# Nanobody mutations against a Novosphingobium tail assembly chaperone

The nanobody covers a largely helical surface of its target, a tail assembly chaperone E/41/14-like protein from Novosphingobium. This surface runs from an acidic patch, across small and hydrophobic side chains, to a polar end, with a strand alongside.

Target sequence: MTDTTPAPAQAPASKSVVVTLAEPIKREGGDIASLTIRKPKGGDLRGTKLTDLVAADVDAVAKVIPRITTPAIVAHEFYGLEADDFAEVVGTVVGFFLNQAQREAMQAMTAA

Starting nanobody: EVQLVESGGGLVQPGGSLRLSCAASGFTNIFLTTSWVRQAPGKGLEWIGRIRKSGLAFYNPSLKSLVTISRDNSKNTLYLQMNSLRAEDTATYYCAKSFGGLGAGGVAEGFVYWGQGTTVTVSS

Structure prediction before any mutation:
């Protein structure tokens, strides 16, 4: 039994997250002001290592991003995000790979 | 040894105001973001809003006229200012951390760290 503060009553699981961009991505045909980022499926991870994704390896995340964003953005657009938006997008992707126990274990490692 | 500690709750009369604080310590992960969430007795979670380190705040549309979220990065502390309080605002108020945009909109599975909460009672 963990010693963490228990979460309140469970809410329904979400399979996607809308991320508002503080600095829209500029494109011919219209700026991208927000991204819908869906929970990755196994095929979305092709060419990456799960350990790299959990560790927030930027290049690993860059390979997955075009496959799971709507509108789909490409690697140079991802690399070009302002730091605040970049942290939001990377954090969202990493968060999809963690269950409750993994999130608690990951925090214990960083706190030590 | 990470901690989130809410404070500032208590009894307040209808129409009153209250400012809650959330002190964070021990967190080093830059991808974690912090939200305010509340739970009225016998009800589900209600996401109030969150704020990025840049100072950009996002709010539950149904609550945005009642609340203001701010942060003091030098103190690693978030604030929730609540005005014109009503009996239905009686709840336990939590700060909680999620990775990126997970947790926004009341998705409890997106929150990886929770404070113990501070209770606000709005009553005559």

All structures and binding changes here are computational predictions, unconfirmed by measurement. Numbering is sequential along each chain and follows no antibody scheme. Each step mutates the incumbent, the best nanobody so far, and residues are the nanobody's unless assigned to the target.

## Step 1: F31N and F99P

Where does this variant land relative to the starting design?

Below it in predicted binding. In CDR1, Phe31 rests against target Ala56, Ala87, Val90 and Gly91, while Asn31 keeps only the Ala87 contact, adding a hydrogen bond to that backbone. In CDR3, proline shrinks Phe99's broad footprint to target Gly95. Lost hydrophobic contact at either position could be responsible.

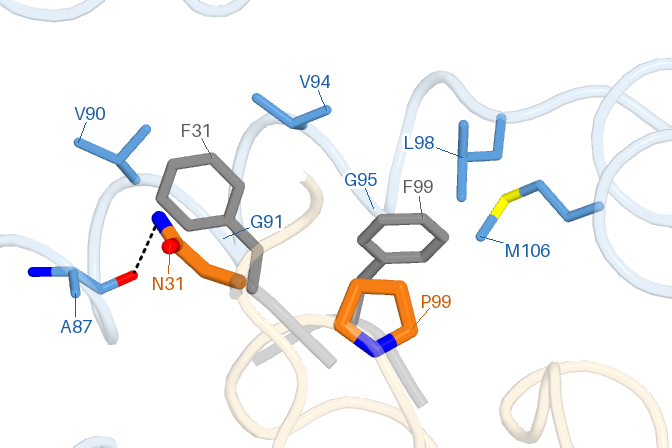
F31N and F99P near target Ala87, Val90, Gly95 and Leu98, with old side chains gray, new ones orange and target residues blue. Only one of the repeated predictions is pictured each time, with dashes for its possible hydrogen bonds; some don't hold up in repeat predictions, and the text doesn't count them.

## Step 2: F31Y

Is F31Y affinity-enhancing, affinity-reducing or affinity-neutral?

Affinity-enhancing, by prediction, and it joins the incumbent. Tyrosine keeps an aromatic ring against target Ala56, Ala87, Val90 and Gly91, whose small size leaves room for one. The pose shifts, but the unchanged contacts do not explain the gain.

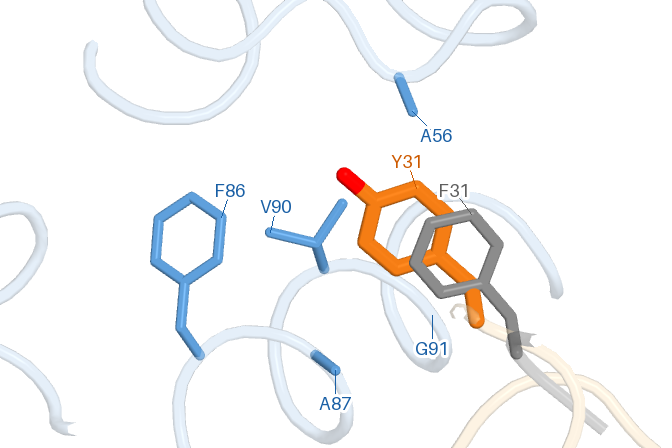
F31Y near target Ala56, Ala87, Val90 and Gly91.

## Step 3: G101A and G110D

How would you describe the impact of these CDR3 mutations on binding?

Positive, as modelled, and both are carried forward. Ala101 keeps glycine's backbone hydrogen bond to target Thr92 and adds contact with target Val17 and Glu88. Gly110 has no steady partner, whereas Asp110 hydrogen-bonds to target Ser14. In the shifted pose, Arg52 also gains a salt bridge to target Glu88. Either mutation could supply the benefit.

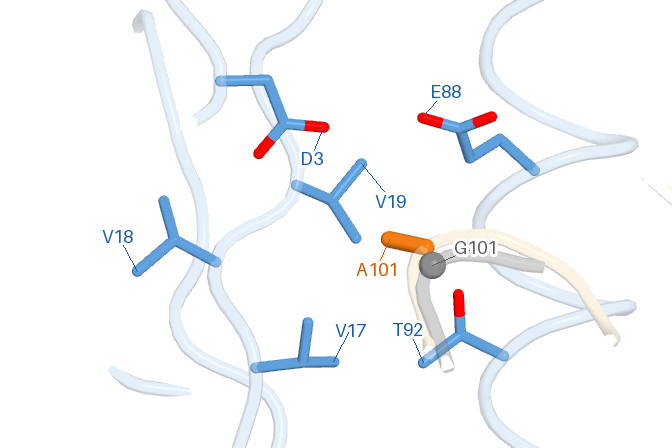
G101A near target Val17, Glu88 and Thr92.

## Step 4: F58N

Where does F58N land relative to the incumbent?

On par in predicted binding, so Phe58 stays. This CDR2 ring lies against target Thr20, which asparagine only grazes. The aromatic contact with the strand appears to contribute little.

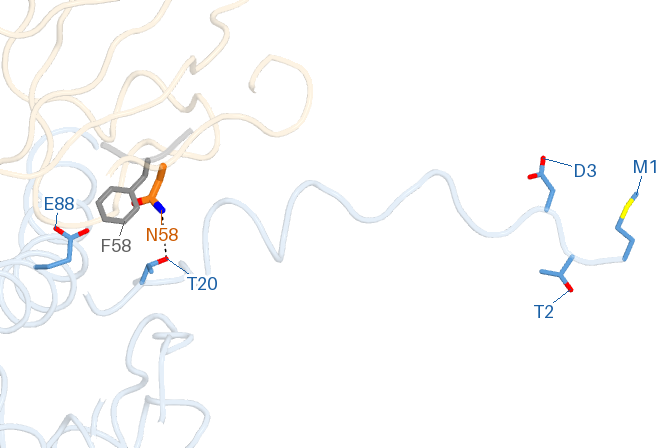
F58N near target Thr20 and Glu88.

## Step 5: F99W and L102H

Does this pair enhance affinity, reduce it or leave it unchanged?

It enhances computed affinity, giving a new incumbent. Trp99 retains phenylalanine's contacts with target Gly95 and Leu98 and adds a hydrogen bond to target Asn99. His102, like leucine, touches target Val17, Gly95 and Phe96, but also meets target Thr92 and hydrogen-bonds to its backbone. Both rings combine a flat face with a hydrogen-bond donor, which plausibly suits this partly polar surface, though their contributions are not separated.

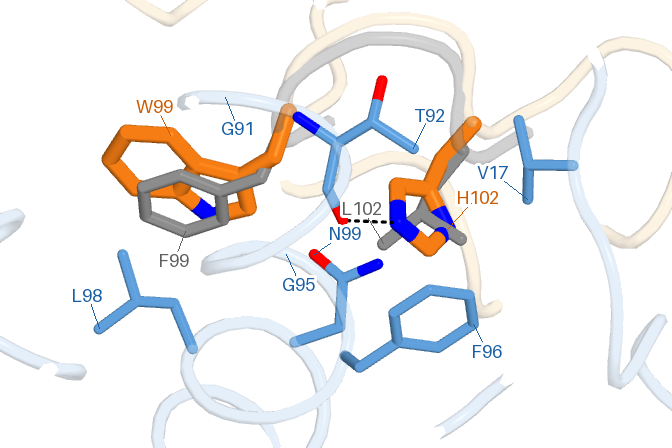
F99W and L102H near target Thr92, Gly95, Phe96 and Asn99.

## Step 6: Y31I and H102T

What impact do these mutations have on binding?

Strongly negative, by prediction. Ile31 keeps tyrosine's helix contacts but loses target Ala56. Thr102 still touches target Thr92 and hydrogen-bonds to target Asn99, yet gives up histidine's bond to the backbone and its contacts with target Val17, Gly95 and Phe96. The short, branched replacements probably cover too little surface between them.

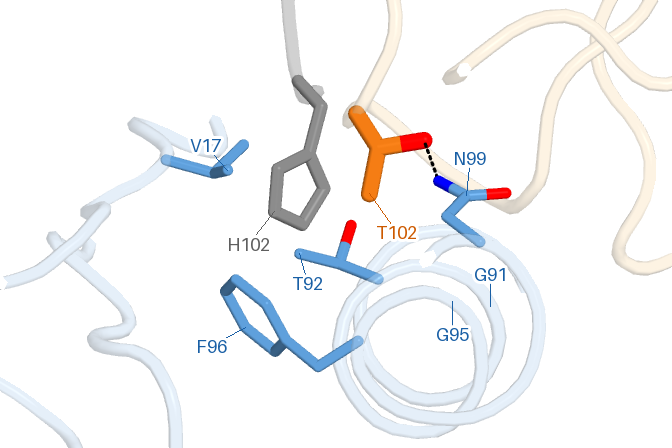
H102T near target Val17, Thr92, Phe96 and Asn99.

## Step 7: L56I and H102Y

Where does this variant stand against the incumbent?

Below it in modelled binding. In CDR2, Ile56 only brushes target Ala22, on which leucine rests. Tyr102 reaches target Ser14, and its hydrogen bond goes to the backbone of target Phe96 instead of Thr92. Glu109 also loses its backbone hydrogen bond to target Arg103. The larger ring may displace CDR3, but isoleucine could also be responsible.

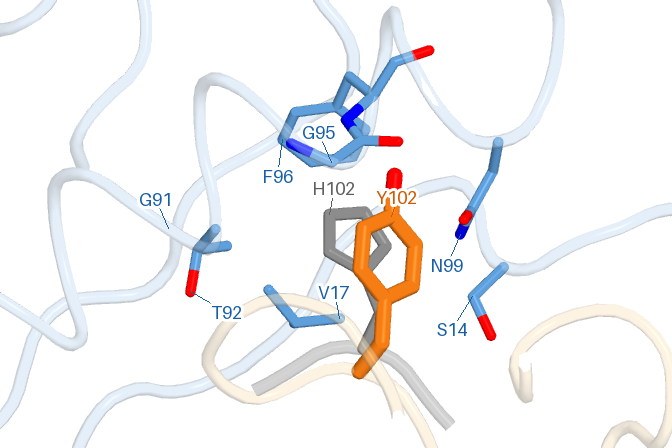
H102Y near target Ser14, Val17, Thr92 and Phe96.

## Step 8: V112I

How would you categorise the effect of V112I on affinity?

Neutral, as computed, so Val112 stays. Either CDR3 side chain leans on target Gln102. The extra carbon finds no new partner, and Glu109 slips away from target Arg103 without evident cost.

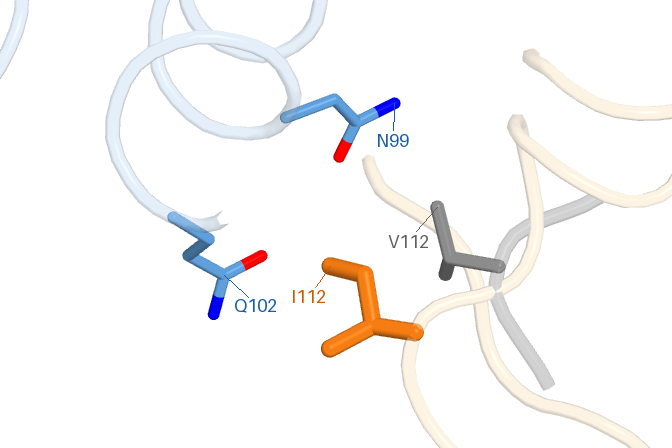
V112I near target Asn99 and Gln102.

## Step 9: A101G and H102L

How would you describe this pair's impact on binding?

Negative, according to the prediction. Gly101 keeps the backbone hydrogen bond to target Thr92 but lacks alanine's contact with target Glu88. Leu102 preserves the hydrophobic contacts while losing histidine's packing and hydrogen bond at target Thr92. Ala101 and His102 thus seem useful as a pair, even with Trp99 and Asp110 present.

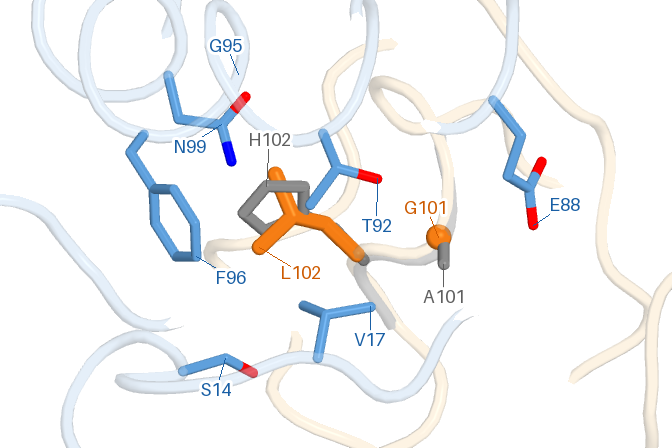
A101G and H102L near target Val17, Glu88, Thr92 and Phe96.

## Step 10: R52F and F58M

Where does this CDR2 variant land relative to the incumbent?

Below it in predicted binding. Arg52 forms salt bridges with target Asp84, Asp85 and Glu88 and a hydrogen bond to the backbone of target Thr20. Phe52 stays against the acidic patch but makes none of these bonds. Met58 keeps contact with target Thr20 and adds target Ala22, apparently too little to compensate.

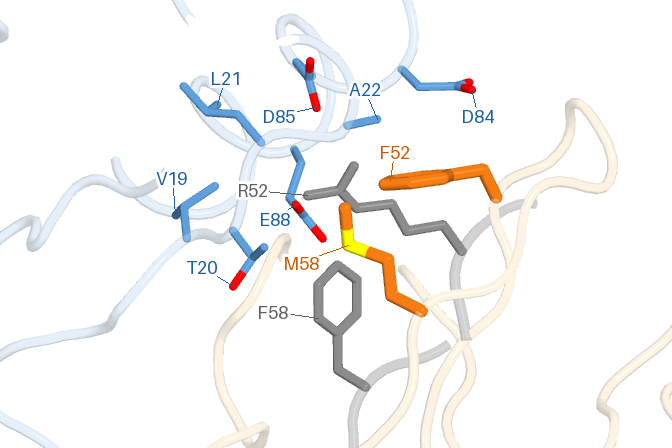
R52F and F58M near target Thr20, Ala22, Asp84, Asp85 and Glu88.

## Step 11: A101K

Is A101K affinity-enhancing, affinity-reducing or affinity-neutral?

Affinity-reducing, as modelled. Alanine touches target Glu88, but lysine, despite its charge, turns to the strand, touching target Val17 and hydrogen-bonding to the backbone of target Val18. Arg52 loses its salt bridge to target Glu88, and His102 its contact with target Val17. The long side chain seems to cost its neighbours more than it adds.

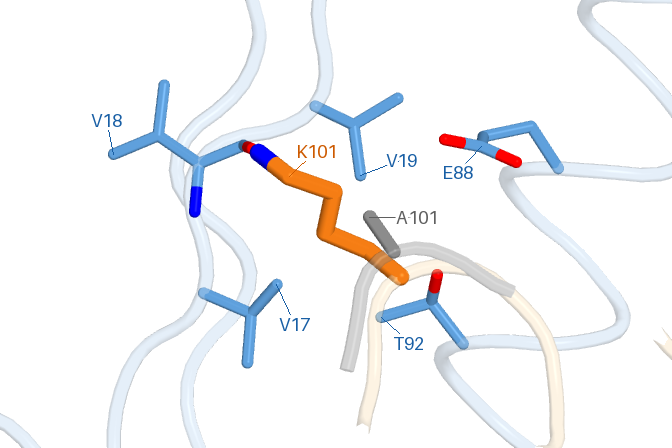
A101K near target Val17, Val18, Glu88 and Thr92.

## Step 12: G100S

What impact does G100S have on binding?

A negative one is expected. Gly100 in CDR3 skims target Glu88, Gly91 and Thr92, and serine presses against them. The pose shifts and Ala101 loses contact with target Glu88, suggesting that even a small side chain crowds this spot.

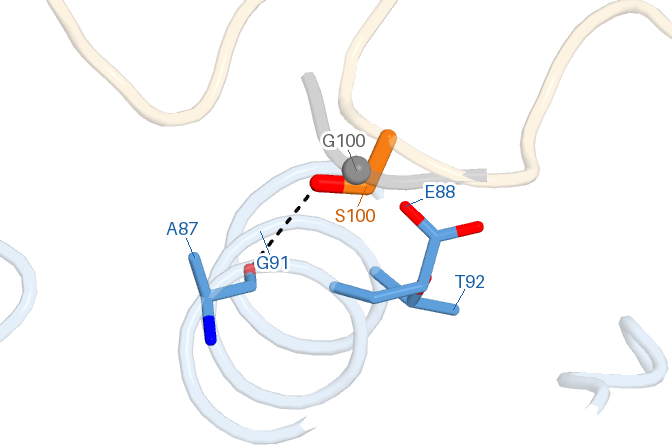
G100S near target Glu88, Gly91 and Thr92.

## Step 13: W99Y and G100Q

Where does this variant fall relative to the incumbent?

Far below it in computed binding. Tyr99 remains on the helix but loses tryptophan's hydrogen bond to target Asn99. Gln100 lies against target Ala87, Glu88 and Gly91, hydrogen-bonding to the Ala87 backbone, while Ala101 loses its hold on target Glu88 and Thr92. Glutamine may wedge the loop away, although this step cannot separate the mutations.

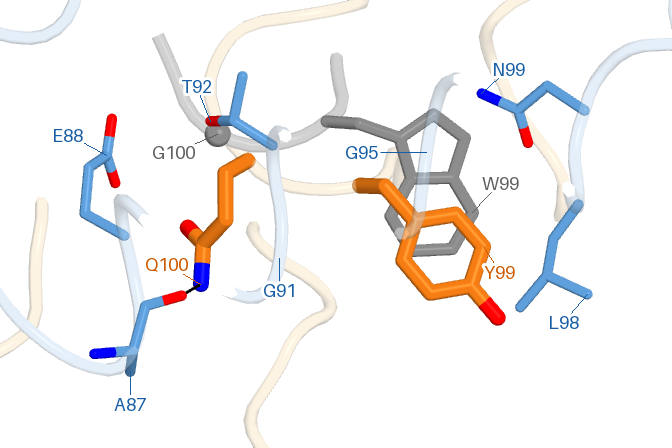
W99Y and G100Q near target Ala87, Glu88, Gly91 and Asn99.

## Step 14: R52F

How would you categorise the effect of R52F alone?

Affinity-reducing, by prediction. Phenylalanine again touches target Asp84 and Glu88 without arginine's salt bridges or hydrogen bond. With Phe58 unchanged, the loss belongs to position 52, probably because a nonpolar ring covers carboxylates without offering them a partner.

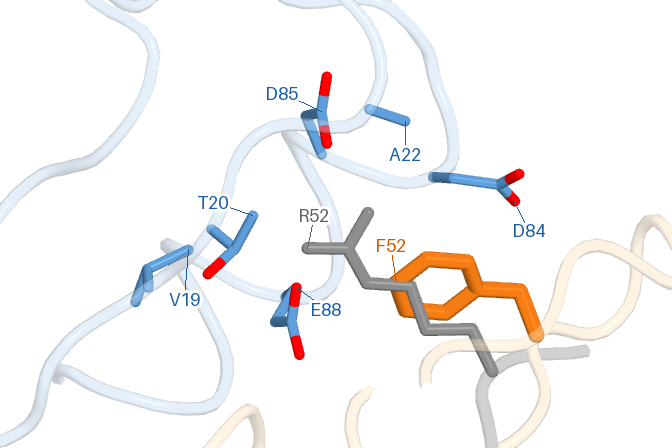
R52F near target Thr20, Asp84, Asp85 and Glu88.

## Step 15: R52H

How would you describe the impact of R52H on binding?

Negligible, as predicted, so Arg52 stays. Histidine also lacks the salt bridges, but it touches target Asp84 and Glu88 and hydrogen-bonds to the latter. Set beside phenylalanine, this suggests that a polar partner can satisfy the acidic patch without a full positive charge.

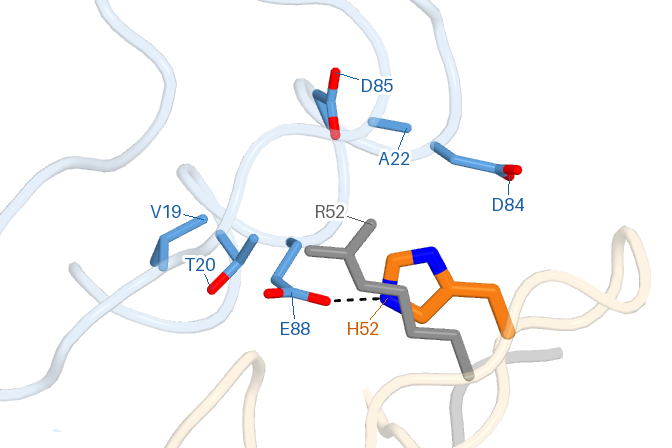
R52H near target Asp84, Asp85 and Glu88.

## Step 16: R52L and G100N

Where does this pair land relative to the incumbent?

Far below it in predicted binding. The variant cannot be placed reliably on the target, so its contacts are unknown. Earlier steps suggest two liabilities: leucine offers the acidic patch no polar group, and asparagine adds bulk where glycine skims the helix.

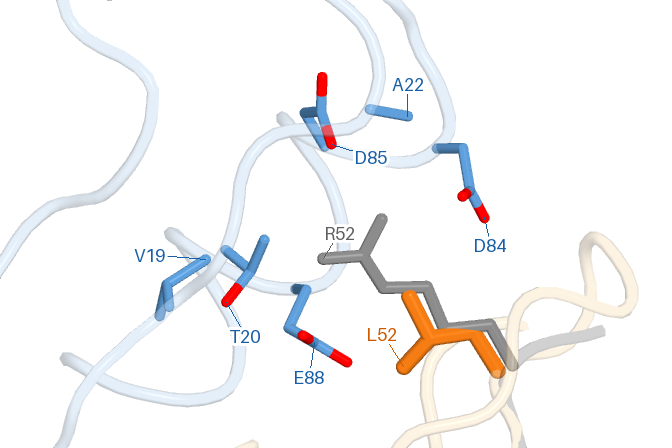
R52L, with the variant laid onto the incumbent's pose, near target Asp84, Asp85 and Glu88.

## Step 17: W99Y and V112N

Is this pair affinity-enhancing, affinity-reducing or affinity-neutral?

Affinity-neutral, as computed, and the incumbent stands. Tyr99 keeps contact with target Gly95 and Leu98 but loses target Asn99. Asn112 touches target Gln102 as valine does and adds a hydrogen bond to it. The effects may cancel or both be small, which hints that Gln100 is the larger problem in step 13.

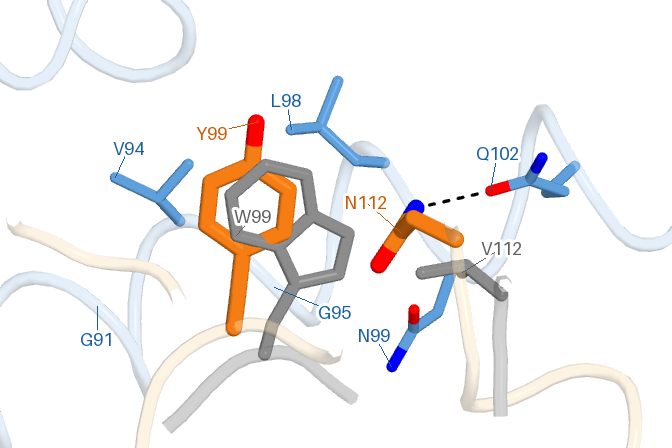
W99Y and V112N near target Gly95, Leu98, Asn99 and Gln102.

## What the predictions favor

The best design carries F31Y, F99W, G101A, L102H and G110D. It is predicted to bind far better than the start, and its interface is modelled with confidence.

Final nanobody: EVQLVESGGGLVQPGGSLRLSCAASGFTNIYLTTSWVRQAPGKGLEWIGRIRKSGLAFYNPSLKSLVTISRDNSKNTLYLQMNSLRAEDTATYYCAKSWGAHGAGGVAEDFVYWGQGTTVTVSS

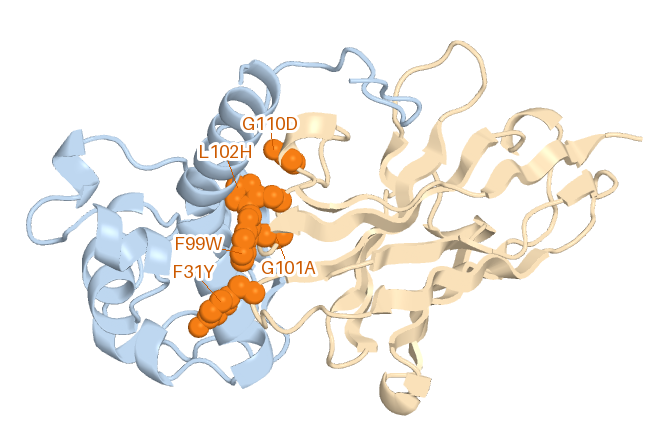
The whole final complex, with the target pale blue, the nanobody pale orange and side chains that differ from the start as orange spheres.

The predictions favor rings along the target's helical face: Tyr31 over target Ala87, Val90 and Gly91, Trp99 over target Gly95 and Leu98, and His102 hydrogen-bonded to the backbone of target Thr92. Tyrosine also serves at 99 when paired with Asn112. Within CDR3, they favor glycine at 100 and a compact alanine at 101.

The target's acidic patch is best met by polar partners: Arg50, which forms a salt bridge with target Glu88, and arginine or histidine at 52. Positions 58 and 112 appear more tolerant.

The predictions argue against nonpolar residues at 52, side chains at 100, lysine at 101 and trading the interface rings for smaller residues. A new contact seems worth little when it dislodges those around it.